Edits to a minibinder against a Planctomycetales PEP-CTERM protein

The site posed the problem of an exposed β-strand: backbone groups in need of hydrogen-bond partners, flanked by a mixture of greasy and acidic side chains. The target was a PEP-CTERM protein-sorting domain-containing protein from Planctomycetales, possibly just one domain of it, and the binder had 94 residues. All structures and outcomes here were computed, and none was measured in a laboratory.

Target sequence: MRIATTFLVMLCLVTTAAAESVTIKNASFEAPAQDPGGWTNDLPDWDGPPAAGDAFIEYIDGFVSESVNHIGIQNGQEVSQNLGVSLQANSVYTLTVGVGNRNDSFTPTDGSQASTFGLYAGGDAGDGGTLLAESTVDAGPLGASTFADFSLVYETTDALEAGDLFVSLRTTGGGRAHYDNIRLEVVPEPTSLTLIGIAGLGLMSLRRRRTK

Starting binder: SKDFSDLSPEEQQERILRLARMMKEEADEYGLDLQVQAIHFYKDKDGKRRRQFVFRVRDKDGDKDYDLEFESDDDEDDEDMVEEMLEEVKEKIK

Predicted structure:
């Protein structure tokens, strides 16, 4: 009987999901280092607007999600990074960003800031990229001088958008948006036919569950 | 319940994926194709921990997609929240 051998080969090719981090350089904006109250338009590893005053890596005491610095982006501007990798098929991507509400005495706003962050293929939002997923959040409901985490989820199939994966951080309304602590994770998505389907067909197999 | 911001990055992704899979799997039992687009964790102005879901749903017997949002307290039991959410979804897309 050769059916059991075929089952074993198919089962050996199916692995359990393991999450991986997709590298994002300078993801917490700690370079260049800033003294308290300092800021710069120098954006290592990020593509930003060319004009001074449109995006800032800055250290505002007590206003941060990770470590000490964050990035502030003027309304209408984009800061992005080419991640230098392409999409993996049949996977789930999770992009998590910190978004801050800098409603303080130096940068008072009307409490409305549209922070739009997302994933693009083959370019960024402003430069011919294909939109994969994006989320727009309003920082106004947050407490003043706080950050909160916002995540979006993007699922891939066998039909992939071409090109390198980009992360995009934009301010799409209101005042200046503030971002920090950018993270991207990917995990292969098991199909409904993976382990449960094989276990159902494997009525000739005694290997059902290894652990609870 | 632990604040999302206090979790490690791995724990954060595990929580997001657990919620997204729970929503998708339970929606399937309701005859719905559900895709989670975003999950947000934040504290509101009153200091309450909130979570908000942004998702697309399709009735398997229909041709319409619905882009919906649902918000709950972050300390609510995940299974109870998903069941409540799907009951509201079914009412909205009738």
């Amino acid at each position: 009987m050769r059916i059991a051998t075929t089952f074993l080969v198919m089962l050996c090719l199916v692995t359990t999901a393991a999450a991986e981090s997709v590298t994002i350089k300078n993801a917490s904006f700690e370079a260049p280092a800033q003294d308290p109250g300092g800021w710069t338009n120098d954006l290592p590893d990020w593509d930003g607007p060319p004009a001074a005053g449109d995006a800032f890596i800055e250290y505002i005491d007590g206003f941060v999600s990770e470590s000490v610095n964050h990035i502030g982006i003027q309304n209408g501007q984009e800061v992005s990074q080419n991640l230098g990798v392409s999409l993996q098929a049949n996977s789930v991507y999770t992009l998590t960003v910190g978004v801050g509400n800098r409603n303080d005495s130096f940068t008072p706003t009307d409490g409305s800031q549209a922070s739009t962050f997302g994933l693009y293929a083959g370019g960024d939002a402003g430069d011919g990229g294909t939109l994969l997923a994006e989320s727009t959040v309003d920082a106004g409901p947050l407490g003043a001088s706080t950050f909160a985490d916002f995540s979006l989820v993007y699922e891939t199939t066998d039909a992939l958008e071409a090109g390198d994966l980009f992360v995009s951080l934009r301010t799409t309304g209101g005042g200046r948006a503030h971002y920090d602590n950018i993270r991207l994770e990917v995990v292969p998505e098991p199909t409904s036919l993976t382990l449960i389907g094989i276990a159902g067909l494997g009525l000739m197999s005694l290997r059902r569950r290894r652990t609870k | 319940s632990k604040d999302f911001s206090d979790l490690s990055p791995e724990e954060q992704q595990e929580r997001i994926l657990r919620l997204a899979r729970m929503m998708k799997e339970e929606a399937d039992e309701y005859g719905l194709d559900l895709q989670v687009q975003a999950i947000h964790f934040y504290k509101d102005k009153d200091g309450k921990r909130r979570r908000q879901f942004v998702f697309r749903v399709r009735d398997k017997d229909g041709d319409k997609d619905y882009d919906l949002e649902f918000e709950s307290d972050d300390d609510e039991d995940d299974e109870d929240m998903v069941e409540e959410m799907l009951e509201e979804v079914k009412e909205k897309i009738k």

At the start, the binder's first strand paired through Gln37, Ile39 and Phe41 with the backbone of target Val153, Ser151 and Asp149. Its first helix lay over target Val92 and Thr94. Each design was built on the best so far, the working design.

1. P9F and R21A changed the first helix, where Pro9 had no steady contact and Arg21 grazed target Pro190. Against the target, this form was predicted to perform worse than the starting binder. No reliable binding pose emerged, and neither edit could be blamed individually.

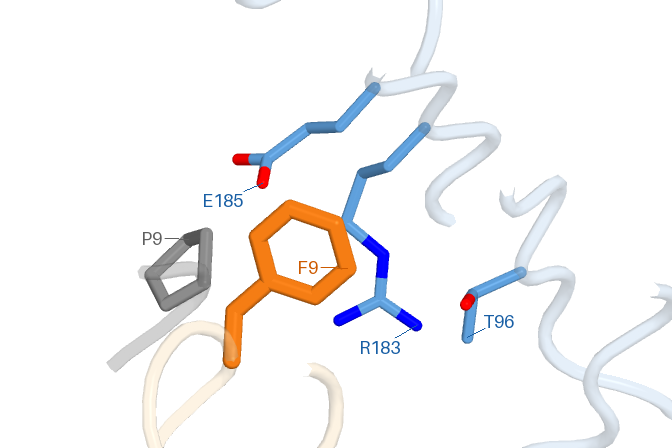
P9F near target Thr96, Arg183 and Glu185, with the old side chain gray, the new one orange and target residues blue, as in all the close-ups. Throughout, dashed lines are the polar contacts of just the one model drawn; the text goes by what most predictions agree on, which may be fewer bonds.

2. A38G removed the methyl group that rested on target Leu152. The edit was a predicted setback for binding. The complex became uncertain, perhaps because glycine gave up packing and loosened the pairing strand.

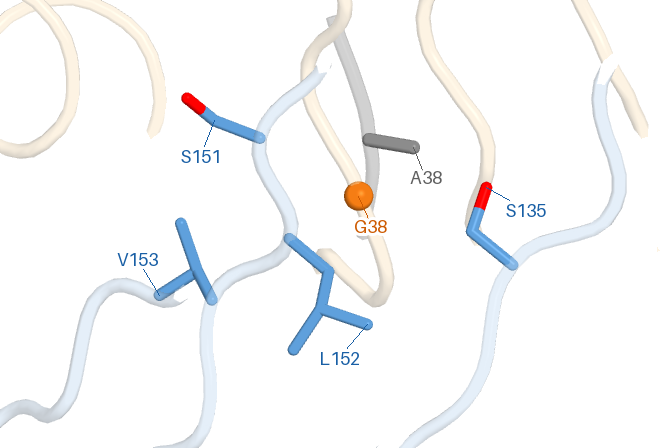
A38G beside target Ser135, Ser151, Leu152 and Val153.

3. F4V and Y42V replaced aromatic residues lying against target Asp149 and Leu142, respectively. The computed consequence for complex formation was a large loss. No dependable pose remained; valine may have been too short at either position, or both.

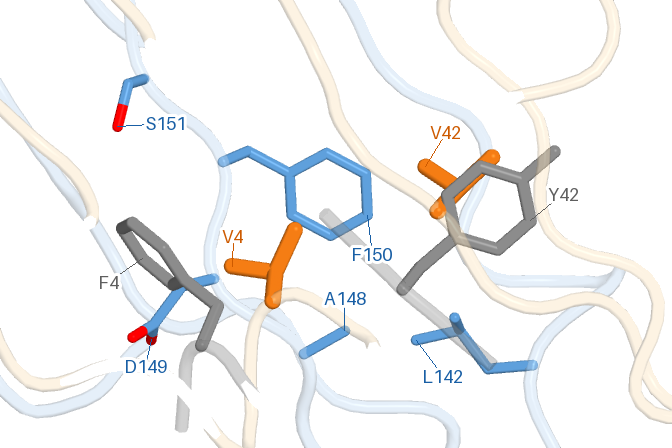
F4V and Y42V with target Leu142, Asp149 and Phe150.

4. K24Y replaced the helix lysine that formed a salt bridge with target Glu155. This form was predicted to perform worse than the working design. It could not be placed with confidence, plausibly because a neutral ring could not replace the charge pairing.

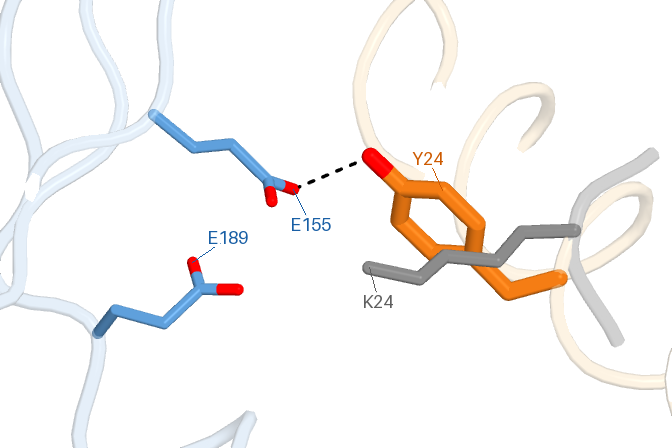
K24Y near target Glu155 and Glu189.

5. F4Y, Q12L and H40R came together. Phe4 had leaned on target Asp149, Gln12 had brushed Asp149 and Arg183, and His40 had hydrogen-bonded to Ser135 while touching Val137 and Phe150. The set was a severe predicted setback. With no trustworthy pose, the cause stayed unresolved.

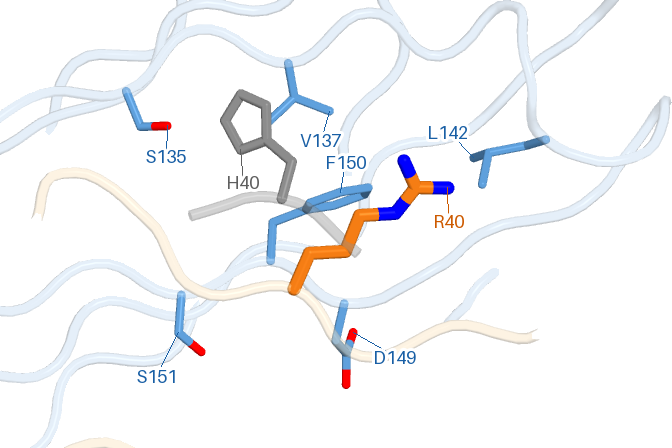
H40R among target Ser135, Val137, Asp149 and Phe150.

6. A38L enlarged the strand alanine that touched target Leu152. The modelled consequence was a gain, and this became the working design. Leu38 reached target Phe117, Ser135, Phe150 and Ser151. As the pose shifted, binder His40 found the backbone of target Asp149, while binder Phe4 and Phe41 lost their contacts with that residue. Leucine probably filled hydrophobic space that alanine and glycine left empty.

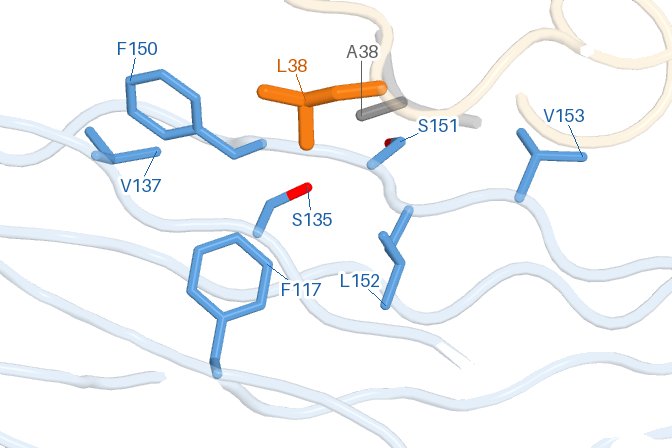
A38L with target Phe117, Ser135, Phe150 and Leu152.

7. A20Y and E25H altered helix residues that had no steady target contact. This form was predicted to perform far better than the working design, and both edits were kept. Tyr20 lay on target Val92 and Val153 and hydrogen-bonded to Glu155. The pose moved, and the backbone of binder Gln37 traded target Val153 for Ser135. His25 made no lasting contact, so tyrosine, with a ring for the valines and a hydroxyl for the carboxylate, was the likelier cause, though it was not tested alone.

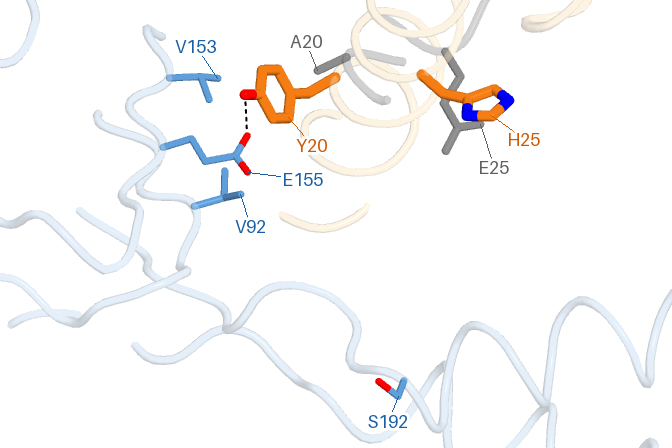
A20Y and E25H with target Val92, Val153 and Glu155.

8. H40Y replaced the histidine that touched target Phe150 and bonded to the Asp149 backbone. It was a setback for predicted binding. Tyr40 still met Phe150 in a shifted pose but lacked the hydrogen bond, suggesting that the imidazole's polar nitrogen mattered as well as its flat shape.

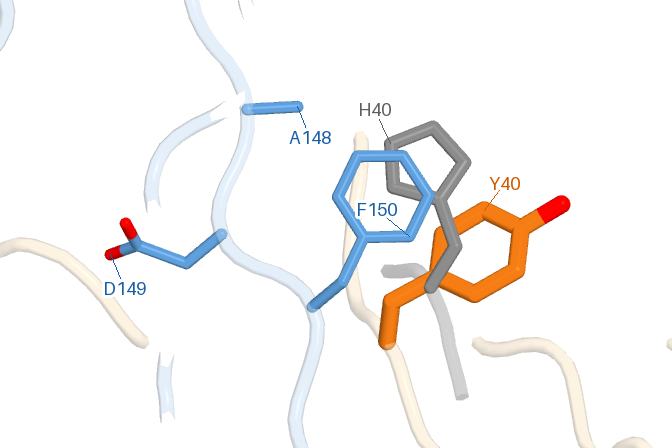
H40Y beside target Ala148, Asp149 and Phe150.

9. Q13W, R21N and H40R were combined. Gln13 had bonded to target Thr94 and touched Ala19 and Glu185, Arg21 had rested on Pro190, and His40 had held Asp149 and Phe150. The computed result was a large loss. No credible pose survived, and with several contacts changed at once, no single edit could be blamed.

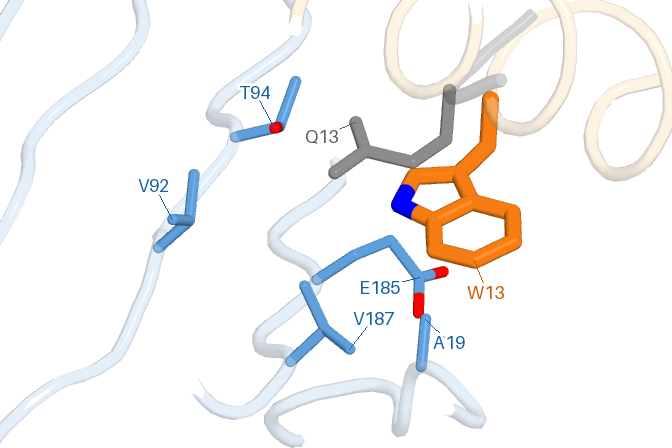
Q13W near target Ala19, Thr94 and Glu185.

10. P9D, I16T and V36T changed a proline grazing target Glu185, an isoleucine against Thr94 and a valine just reaching Val153. This form was expected to bind worse than the working design. Asp9 formed a salt bridge with target Arg183 but sat near the like-charged Asp149, and both threonines made only glancing contact. The pose shifted, and binder Gln13 lost its bond to target Thr94. Repulsion and thinner packing may have outweighed the new bonds, including those from the backbone of binder Ser1.

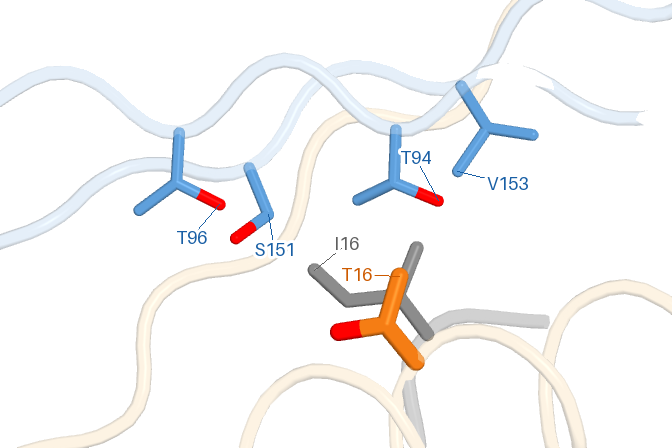
I16T with target Thr94, Ser151 and Val153.

11. V36I lengthened the valine that skimmed target Val153. It was a neutral change for predicted binding and was not kept. Ile36 made firmer contact with Val153, but an extra carbon apparently buried too little surface to matter.

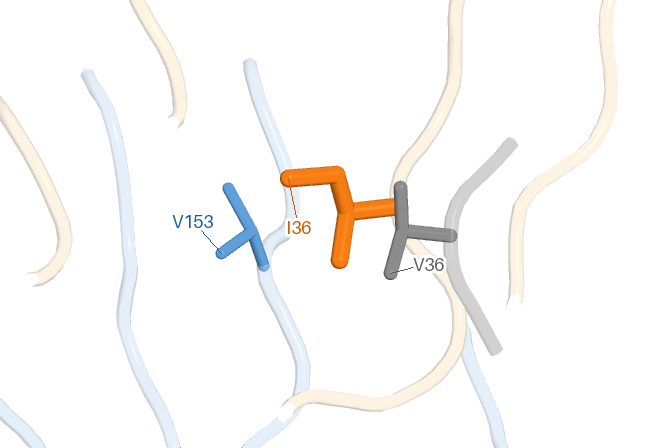
V36I next to target Val153.

12. I16M and L38F replaced the binder's contacts with target Thr94 and with Val137 and Phe150, respectively. The modelled consequence was a large loss. The binder had no convincing pose. A rigid ring may have crowded the space that leucine fitted, although Met16 could also have been responsible.

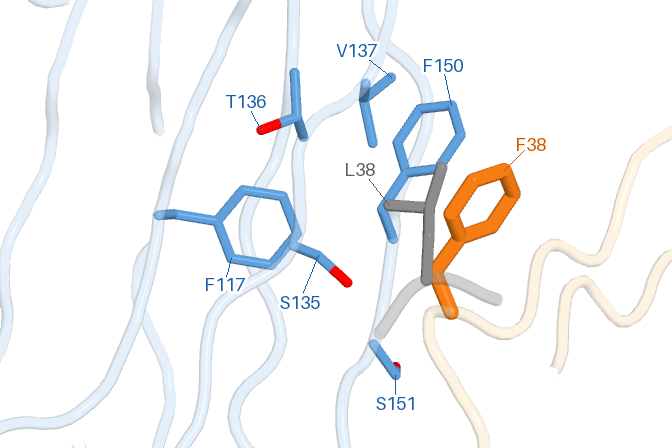
L38F among target Phe117, Ser135, Val137 and Phe150.

13. R21F replaced the arginine lying on target Pro190. This form was predicted to perform worse than the working design. Phe21 touched target Cys12, Val92 and Pro190, but the pose moved and binder Gln13 lost its bond to target Thr94. The added hydrophobic contact may have come at the cost of the helix's seating.

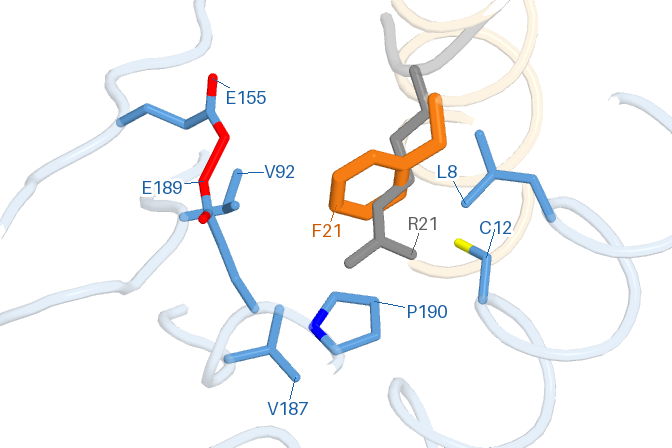
R21F with target Cys12, Val92 and Pro190.

14. V36W put an indole where valine had only just reached target Val153. It improved predicted binding and was carried forward. Trp36 spread over target Ala133, Glu134, Ser135 and Leu152, and in the adjusted pose binder Gln37 regained its backbone pairing with target Val153. The broad ring probably covered a neighbouring strand that the smaller side chains could scarcely reach.

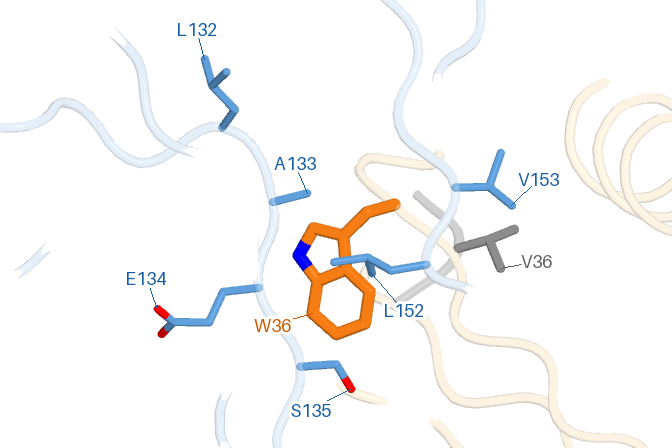
V36W with target Ala133, Glu134, Ser135 and Leu152.

15. Q13L and S72T changed the glutamine that bonded to target Thr94 and touched Ala19 and Glu185, along with a serine that had no steady contact. The computed complex showed no real difference, and neither edit was kept. Leu13 still lay against Thr94 and Glu185, and Thr72 stayed clear of the target. Packing seemed able to stand in for the hydrogen bond.

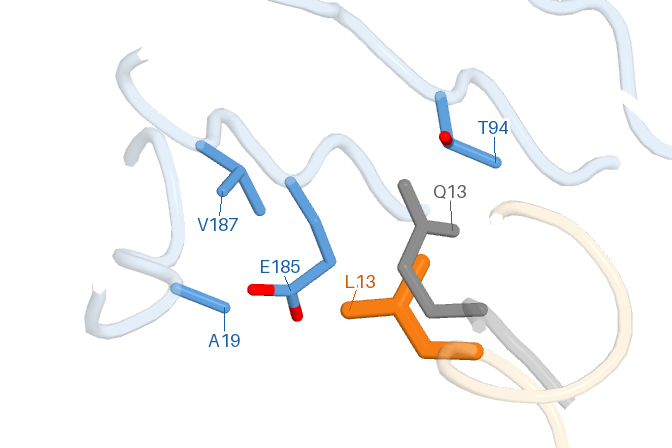
Q13L near target Ala19, Thr94 and Glu185.

16. Q37S, L38M and E87W came together. Gln37 had paired with the backbone of target Val153, Leu38 had sat among Phe117, Ser135, Phe150, Ser151 and Leu152, and Glu87 had no steady contact. This form was predicted to perform better and became the working design. Ser37 kept the pairing, Met38 touched Ser135 and Phe150, and Trp87 stayed off the interface. Binder Trp36 left target Ser135, reached Leu132 and bonded to the Glu134 backbone. The strand edits may have let the indole settle, but none of the three was isolated.

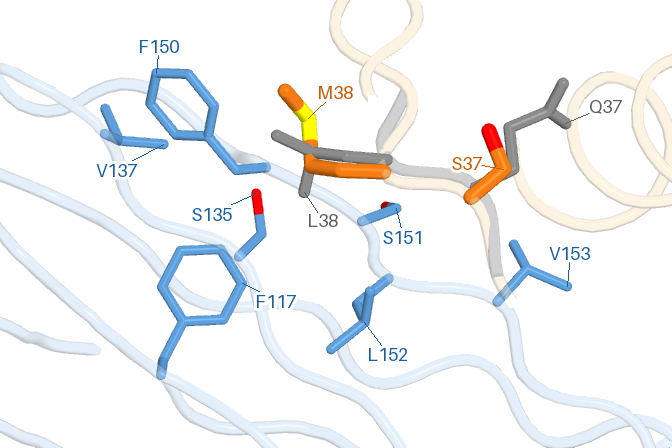
L38M and Q37S with target Ser135, Phe150 and Val153.

17. Q13E put a charge on the residue that bonded to target Thr94 and touched Glu185. The change was neutral for predicted binding and was not kept. Glu13 retained both contacts and touched target Ala19, with no evident net penalty from the nearby acid.

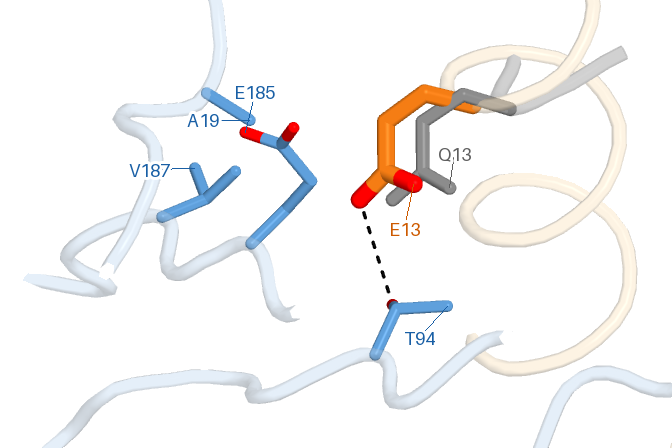
Q13E beside target Ala19, Thr94 and Glu185.

The best overall was design 16, carrying A20Y, E25H, V36W, Q37S, A38M and E87W. Its interface was modelled with confidence, and it was predicted to bind far better than the starting binder.

Final binder: SKDFSDLSPEEQQERILRLYRMMKHEADEYGLDLQWSMIHFYKDKDGKRRRQFVFRVRDKDGDKDYDLEFESDDDEDDEDMVEEMLWEVKEKIK

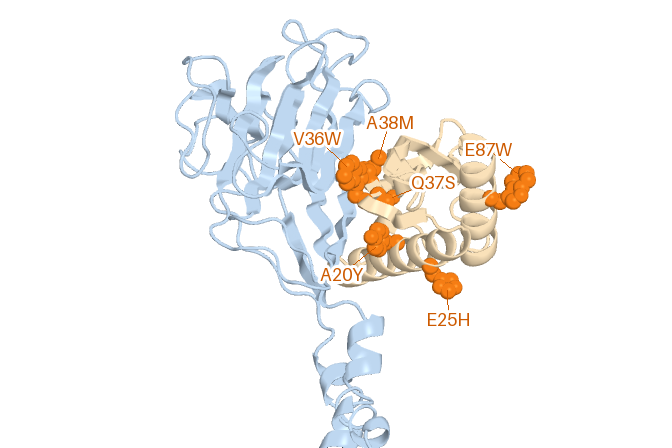
The whole final complex, with the target pale blue, the binder pale orange and side chains that differ from the start as orange spheres.

The predictions favored a binder strand paired through positions 37 and 39 with the backbone of target Val153 and Ser151. Along it they favored tryptophan at 36 over target Leu132, Ala133 and Leu152, a flexible aliphatic side chain at 38 against Phe150, and histidine at 40 bonding to the Asp149 backbone. On the binder helix, they favored tyrosine at 20 spanning target Val92, Val153 and Glu155, with Leu17, Arg21 and Lys24 retained. Position 13 tolerated glutamine, glutamate or leucine.

The predictions argued against glycine at 38, tyrosine at 24 or 40, and phenylalanine at 21. Arginine at 40, phenylalanine at 38, replacing Ile16 and shrinking Phe4 or Tyr42 also looked unfavorable, though these were tried only alongside other edits.